# Fitting a minibinder to a hemerythrin-like protein

How do you hold a surface that is both oily and charged? On this hemerythrin-like domain-containing protein from Rhodospirillales, a mostly helical site sets valine, leucine and phenylalanine among many arginines. A binder must cover the nonpolar parts without stranding those charges away from water.

Target sequence: MPMASPQTLSTGVRDIDRGTEGLCYVMGRLFEPGVECRRQLNGHCDRTACTRLAALTKFMDRTFRQQESLMAEAAYPHEDHHRREHWRIIEQLRHMRDANVCADLDRQVVREVVAQWVSEHIPECDRRLGNWALTRRVRDPGR

Starting minibinder, 67 residues: HKTPEELLKESKELLKELKKAKGKEARKIIHEIRWKLAMVDPKDDGEVDKEVDKLFDELFKEINKVD

Computed backbone of the complex, before any changes:
Amino acid sequence: MPMASPQTLSTGVRDIDRGTEGLCYVMGRLFEPGVECRRQLNGHCDRTACTRLAALTKFMDRTFRQQESLMAEAAYPHEDHHRREHWRIIEQLRHMRDANVCADLDRQVVREVVAQWVSEHIPECDRRLGNWALTRRVRDPGR
Amino acid sequence: HKTPEELLKESKELLKELKKAKGKEARKIIHEIRWKLAMVDPKDDGEVDKEVDKLFDELFKEINKVD
């Protein structure tokens, strides 16, 4: 499943949209042909506990923390559900790592999982948060 | 392949450049910092992770200044 364009994923809230933009950029660059896996360069990969998949998981978790901070600031009433959706993809990535999924050899599987989650999460969860934040006047300074 | 220390050092240098940049150039620098931080391998002792968290938070503050 191809990843949707940044414009179709926009919520109109800068904090959210900048995080989405960063996630799409990193995912797009990570899965481009020619990005070499450290296993191929180091010669030490035993195909367990993929470090690239772990790094992606931590990057996503850090991105989610920014949204979760906004939810707390805005007193978002659906914060618990939104946090559980974040936790769900993090746990799915951790499960894939536990199953020895390789972010290089199995990159299409990893790409599909993340792309599908993004396509479901943005319209359902992030747009709702964005709409709430706009109506509660959580916005850039001086705007 | 760059080490976590090299990636962190480069990210710090790019953050200094970001503070002076505007528009499209600033957005390019933001993306490069995100990439470098995303490529930092986790370590068991957590010191690297804490430094990545610190730089990510600093980046977020700078992102809010860019149109």

All structures and binding outcomes here are computer predictions, not measurements. Each round mutates the binder and compares it with the reference, the best design so far.

## Round 1: glutamine in place of Trp35, leucine in place of Phe56

After these mutations, how does binding compare with the reference?

Result: It is predicted to be far worse.

Trp35 in helix 2 lies against the target's Val26, Arg29 and Leu30, and Phe56 in helix 3 against its Phe59, Arg62, Thr63 and Gln66. The variant has no reliable pose, plausibly because two broad aromatic surfaces disappear together.

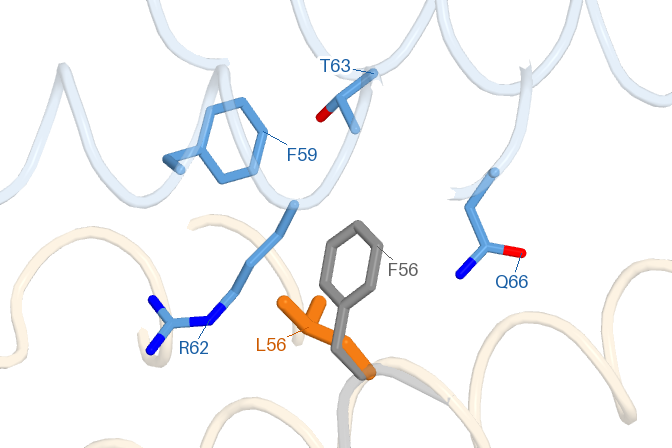
Leucine in place of Phe56, overlaid on the earlier pose by target Phe59, Arg62, Thr63 and Gln66, with the old side chain gray, the new one orange and target residues blue. The close-ups each come from a single predicted structure, whose polar contacts are dashed; the text goes by what most predictions agree on, which may be fewer bonds.

## Round 2: phenylalanine in place of Ile30, isoleucine in place of Val66

Could this pair cost the binder some grip?

Result: No, the predicted grip tightens, making this the new reference.

Ile30 in helix 2 has no steady contact, whereas Phe30 reaches target Arg18, whose long side chain can suit a ring. Loop residue 66 loses its backbone hydrogen bonds to target Arg14 and Arg18. The pose also shifts, so credit is hard to assign.

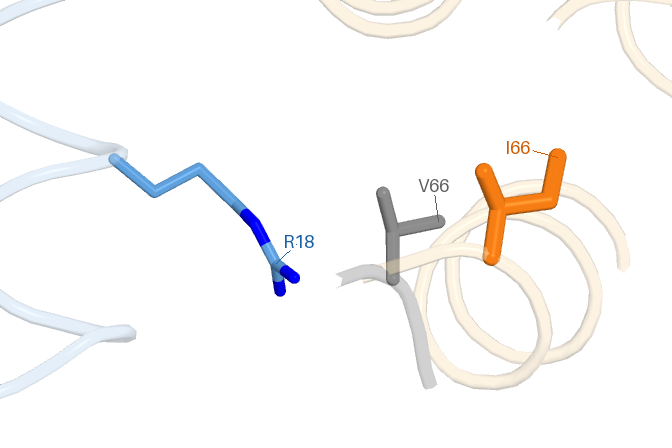
Isoleucine in place of Val66, with target Arg18.

## Round 3: arginine in place of Glu32, serine in place of Asp53

Arg32 with Ser53: keep or toss?

Result: Toss; predicted binding worsens.

Glu32 forms a salt bridge with target Arg29 and a hydrogen bond with target Tyr25, while Asp53 pairs with target Arg62. Arg32 only grazes that tyrosine, and Ser53 has no lasting contact. Removing acids opposite arginines is the likely cost.

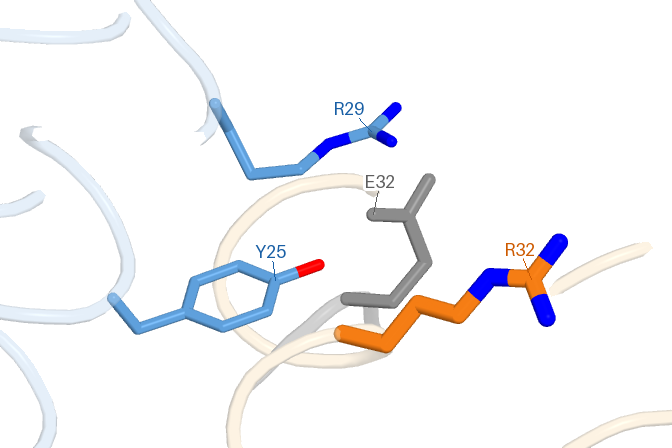
Arginine in place of Glu32, with target Tyr25 and Arg29.

## Round 4: isoleucine in place of Phe56, asparagine in place of Phe60

Is this variant a stronger or weaker binder?

Result: Weaker, by prediction.

These helix 3 rings rest on target Arg62 and Gln66, respectively. Their smaller replacements scarcely reach the target, and the pose shifts. Even polar target residues appear to offer useful surface for a ring.

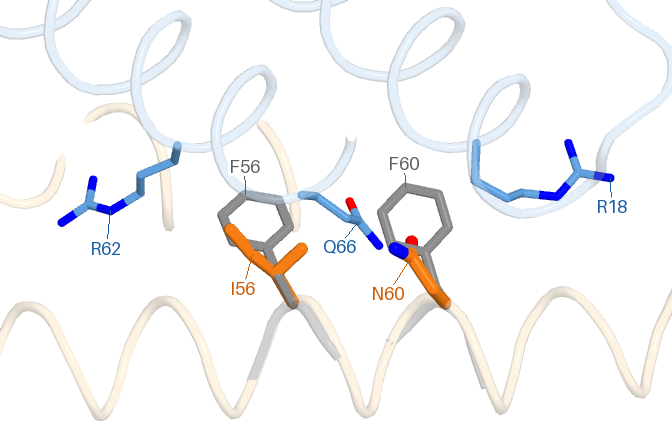
Asparagine in place of Phe60 and isoleucine in place of Phe56, with the old binder overlaid on the new pose by target Arg18, Arg62 and Gln66.

## Round 5: isoleucine in place of Phe30, lysine in place of Arg34

Do these mutations strengthen the binder's hold?

Result: No, the modelled hold is much weaker.

In the reference, Phe30 meets target Arg18, and Arg34 leans on target Phe59 while hydrogen bonding to target Thr63. Lysine keeps the charge but lacks arginine's flat tip. No dependable pose emerges, and either change could be responsible.

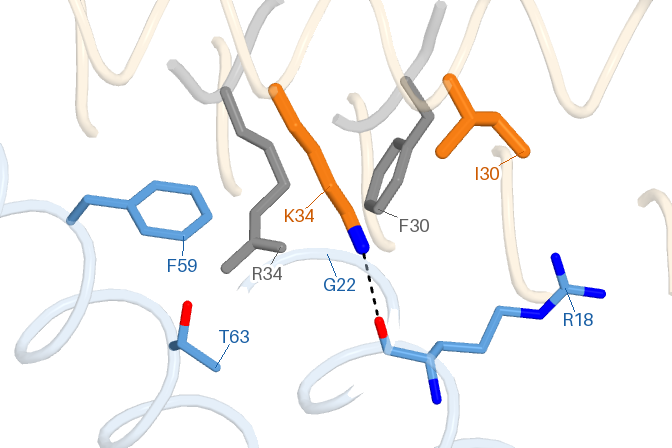
Lysine in place of Arg34 and isoleucine in place of Phe30, with target Arg18, Gly22, Phe59 and Thr63.

## Round 6: alanine in place of Arg34, asparagine in place of Trp35

Does this pair strengthen binding?

Result: No, binding is expected to weaken.

Ala34 still touches target Phe59 but cannot hydrogen bond to target Thr63. Trp35 spans the target's Val26, Arg29, Leu30 and Ala55; Asn35 keeps only Arg29, in a shifted pose. Lost nonpolar coverage probably contributes.

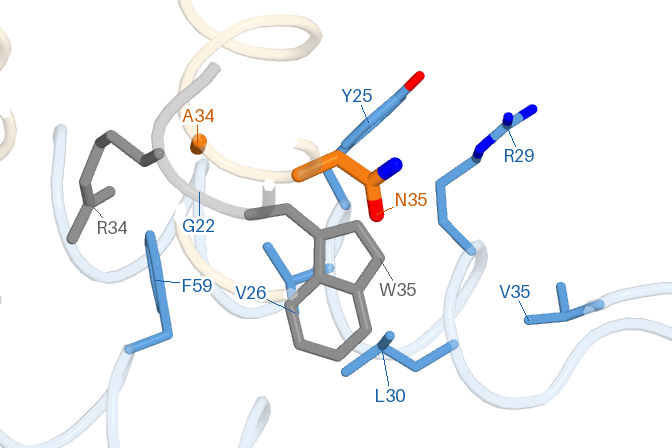
Asparagine in place of Trp35 and alanine in place of Arg34, with target Gly22, Tyr25, Val26, Arg29, Leu30, Val35 and Phe59.

## Round 7: isoleucine in place of Phe30, asparagine in place of Asp53

How does binding compare after these two changes?

Result: It is computed to be far worse.

The ring against target Arg18 goes, as does the charge that pairs with target Arg62, and no trustworthy pose remains. Ile30 is shared with round 5, which makes it suspect, though the starting design finds a pose with it.

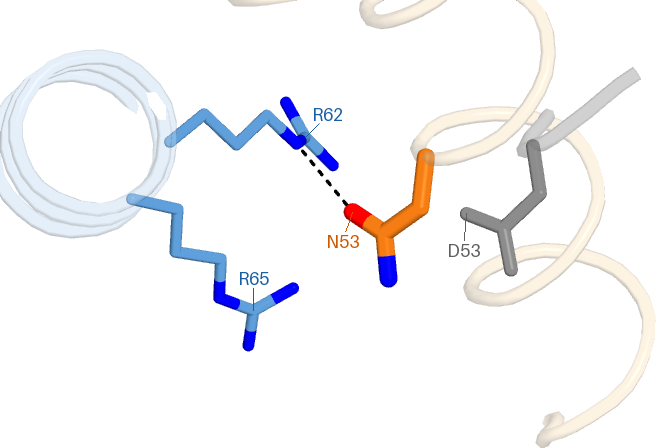
Asparagine in place of Asp53, with target Arg62 and Arg65.

## Round 8: isoleucine in place of Arg34, leucine in place of Met39

Could these mutations loosen the binder's grip?

Result: No, the modelled grip tightens, and this becomes the reference.

Ile34 gives up the hydrogen bond to target Thr63 but touches target Gly22 as well as Phe59. Leu39 drops methionine's contacts with target Glu36 and Ala55. As the pose shifts, binder Phe30 gains target Glu21 and Gly22. An uncharged side chain at 34 may suit this arginine-rich site, though its effect is not isolated.

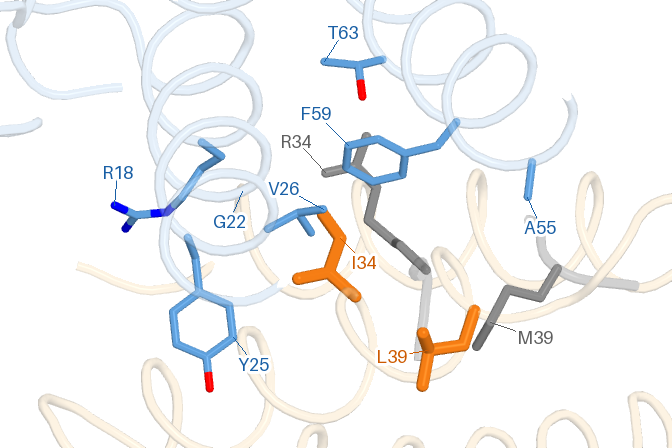
Isoleucine in place of Arg34 and leucine in place of Met39, with target Arg18, Gly22, Tyr25, Val26, Ala55, Phe59 and Thr63.

## Round 9: tyrosine in place of Arg27, leucine in place of Asp67

Tyr27 with Leu67: keep or toss?

Result: Toss; predicted binding falls sharply.

Arg27 sits near the like charge of target Arg18 but pairs with target Glu21; Tyr27 merely brushes both. Terminal Asp67 pairs with target Arg14, whereas Leu67 offers it a backbone hydrogen bond and leans on target Arg18. Losing both salt bridges seems to outweigh any relief from repulsion.

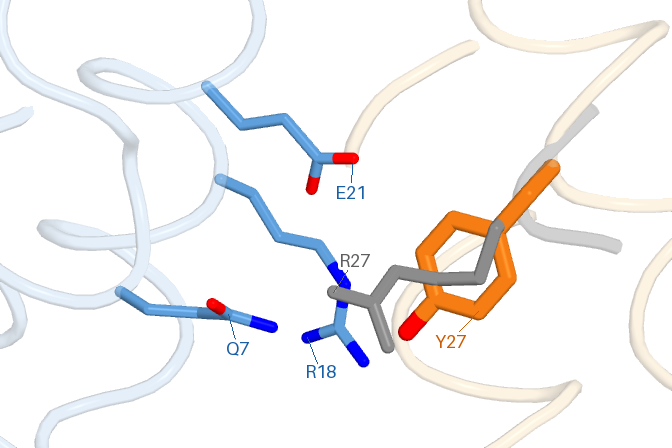
Tyrosine in place of Arg27, with target Gln7, Arg18 and Glu21.

## Round 10: glutamate in place of Asp49, serine in place of Asn64

Is the Glu49/Ser64 variant stronger or weaker?

Result: Weaker, according to the prediction.

Asp49 in helix 3 makes a salt bridge and backbone hydrogen bond with target Arg62; the longer Glu49 keeps neither. Ser64 retains the backbone bond to target Arg14 and adds a hydrogen bond to target Asp15. This suggests that an acid's placement matters alongside its charge.

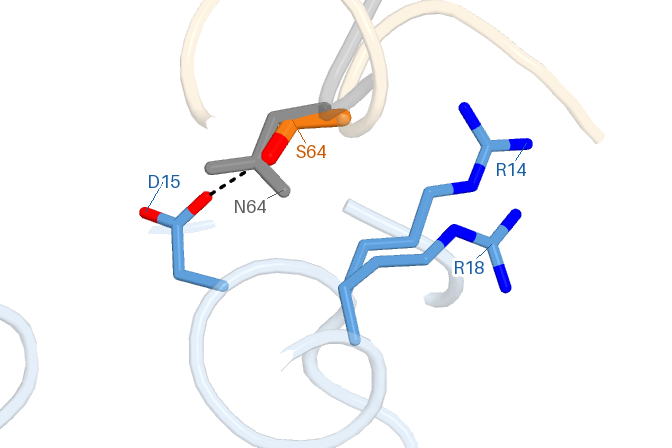
Serine in place of Asn64, with target Arg14, Asp15 and Arg18.

## Round 11: tyrosine in place of Asn64, tryptophan in place of Asp67

Do these two rings strengthen the binder's hold?

Result: No, the predicted hold is far weaker.

Both positions lose their links to target Arg14. Tyr64 instead meets target Asp15 and Arg18, while Trp67 reaches target Arg18, Glu21 and Tyr25. The pose shifts, separating binder Arg27 from target Glu21, so the added bulk may displace useful contacts.

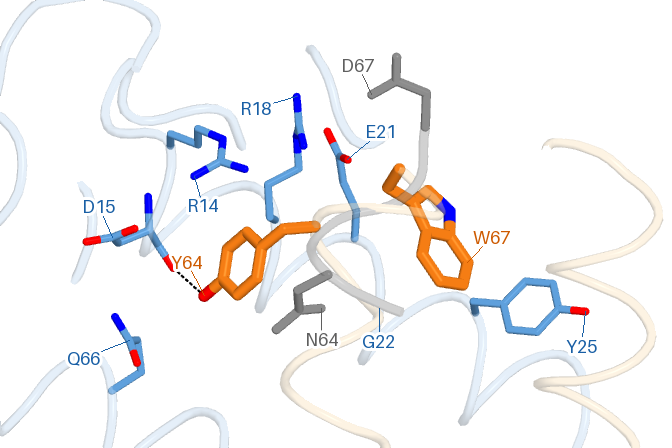
Tyrosine in place of Asn64 and tryptophan in place of Asp67, with the old binder overlaid on the new pose by target Arg14, Asp15, Arg18, Glu21, Gly22, Tyr25 and Gln66.

## Round 12: glutamate in place of Phe30, glutamate in place of Asp57

Do these glutamates strengthen binding?

Result: No, computed binding is much weaker.

Phe30 covers target Arg18, Glu21 and Gly22, and Asp57 hydrogen bonds to target Gln66. The variant adopts a different pose, with Glu30 pairing with target Arg29 and Glu57 just skimming target Arg18. The new salt bridge apparently cannot replace the old fit.

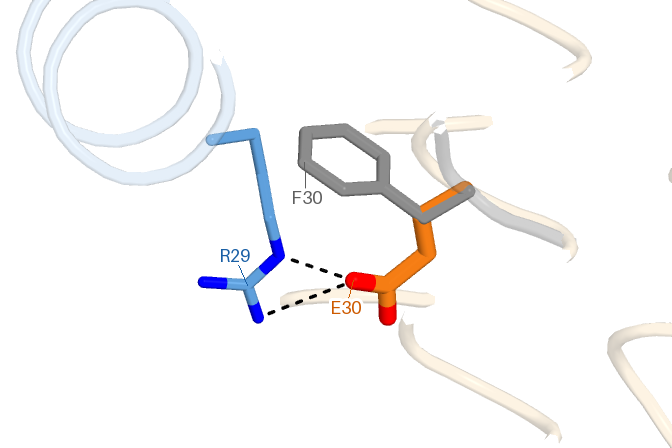
Glutamate in place of Phe30, with the old binder overlaid on the new pose by target Arg29.

## Round 13: phenylalanine in place of Ala38, valine in place of Pro42

How does this variant's binding compare with the reference?

Result: It is predicted to be better, and becomes the reference.

In helix 2, Ala38 touches target Val26 and Phe59, while Phe38 reaches the target's Val26, Leu30, Ala55 and Leu56. Val42 keeps proline's contact with target Ala55 but loses Ala54, and binder Asp41 gains a salt bridge to target Arg62. Covering the oily patch plausibly helps, although both mutations may contribute.

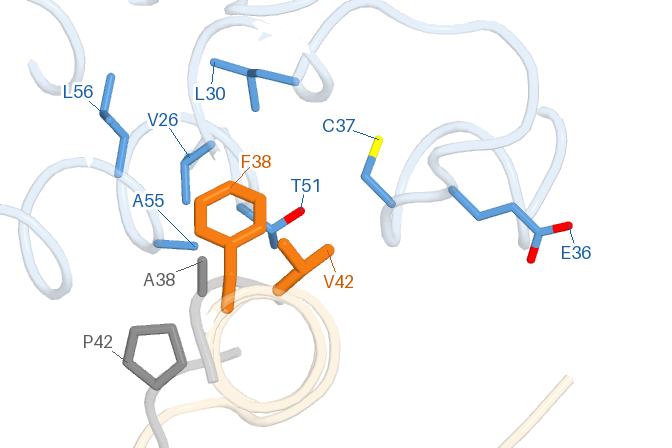
Phenylalanine in place of Ala38 and valine in place of Pro42, with target Val26, Leu30, Glu36, Cys37, Thr51, Ala55 and Leu56.

## Round 14: phenylalanine in place of His1, lysine in place of Arg27

Could this pair cost some grip?

Result: No, the predicted grip stays about as before, and the reference stands.

Phe1 loses histidine's hydrogen bond to the target's loop residue Glu36. Lys27 still touches target Glu21, but both that salt bridge and the close approach to target Arg18 disappear. Lost attraction and lost repulsion may cancel.

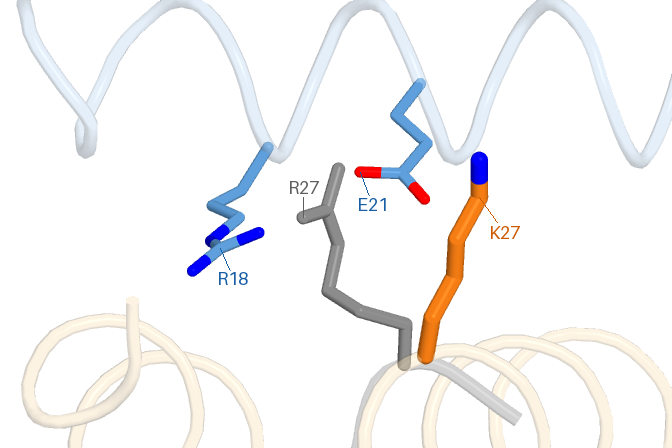
Lysine in place of Arg27, with target Arg18 and Glu21.

## Round 15: threonine in place of Phe38, glutamate in place of Asp45

Thr38 with Glu45: keep or toss?

Result: Toss; modelled binding worsens.

Of the ring's partners on the target, Thr38 keeps only Ala55. Loop residue 45, previously without a steady contact, gains a salt bridge to target Lys58 as binder Asp49 loses its own. Uncovering the oily patch is the likelier cost.

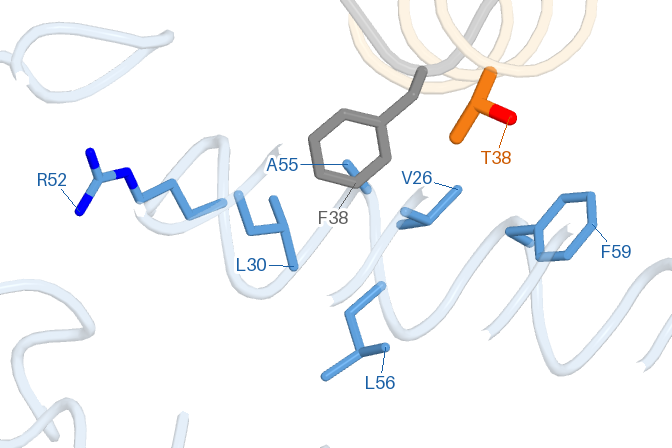
Threonine in place of Phe38, with target Val26, Leu30, Arg52, Ala55, Leu56 and Phe59.

## Round 16: tyrosine in place of His31, glutamate in place of Asp41

Is this variant stronger or weaker?

Result: Neither; it is predicted to be about on par, so the reference stays.

Tyr31 still lies against target Glu21 and Tyr25, without histidine's hydrogen bond to the glutamate. Glu41 keeps the salt bridge to target Arg62 and adds one to target Lys58. Each retains its predecessor's broad character, and the gains and losses seem to balance.

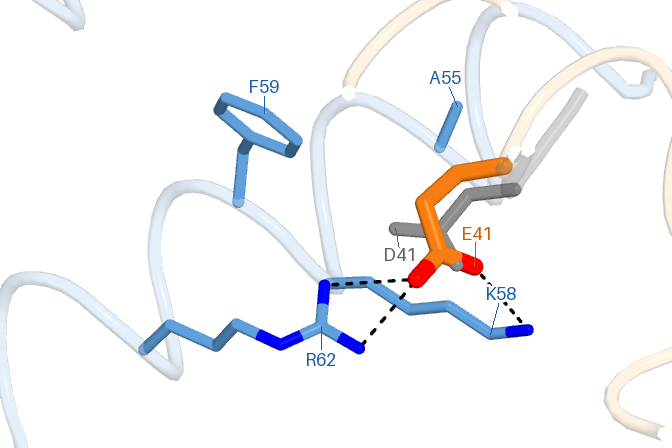
Glutamate in place of Asp41, with target Ala55, Lys58, Phe59 and Arg62.

## Round 17: leucine in place of Phe30, leucine in place of Gly46

Do these leucines strengthen the binder's hold?

Result: No, the predicted hold is roughly unchanged, and neither is carried forward.

Leu30 keeps target Arg18 but loses Glu21 and Gly22. Loop residue 46 only grazes target Lys58, before and after. In this setting, position 30 apparently need not be aromatic.

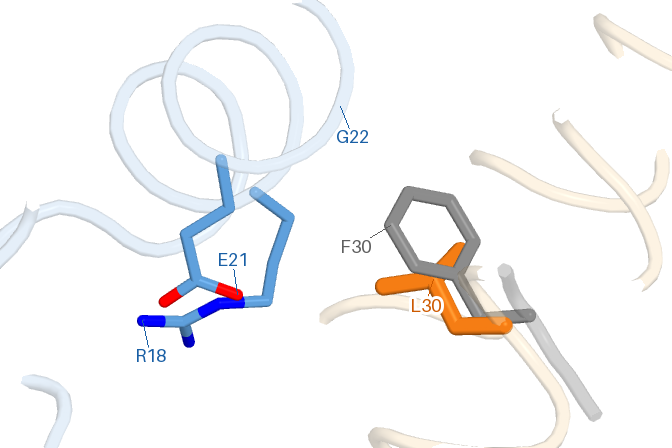
Leucine in place of Phe30, with target Arg18, Glu21 and Gly22.

## What this target wants from a binder

The best design comes from round 13 and carries Phe30, Ile34, Phe38, Leu39, Val42 and Ile66. It is predicted to bind far better than the start, with a confidently modelled interface.

Final sequence: HKTPEELLKESKELLKELKKAKGKEARKIFHEIIWKLFLVDVKDDGEVDKEVDKLFDELFKEINKID

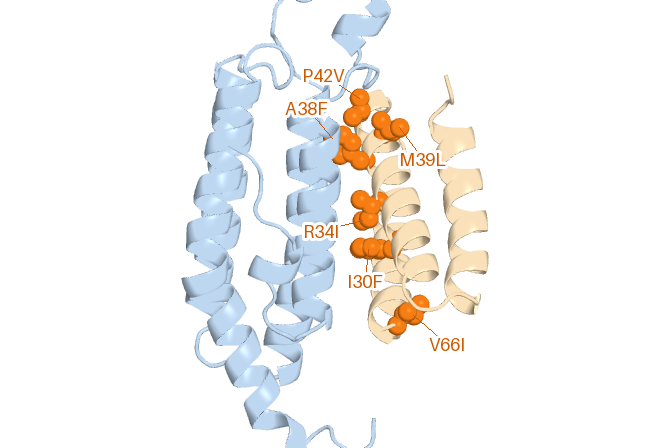
The final complex, with the target pale blue, the binder pale orange and side chains that differ from the start as orange spheres.

Because mutations come in pairs, individual preferences are inferences. On the binder's helix 2, the predictions favor a nonpolar core: phenylalanine or leucine at 30 against target Arg18, isoleucine at 34 against target Phe59, tryptophan at 35 beside target Arg29, and phenylalanine at 38 over target Val26, Leu30, Ala55 and Leu56. On helix 3, they favor keeping Phe56 and Phe60, which together cover the target around Arg62 and Gln66.

Around that core, they favor well-placed charges: aspartate or glutamate at binder position 41 and aspartates at 49 and 53, facing the target's Lys58 and Arg62; Asp67 for target Arg14; and a positive side chain at 27 near target Glu21. They disfavor trading core rings for small or polar residues, removing the acids that meet arginines, and crowding the binder's C-terminal end with large aromatics.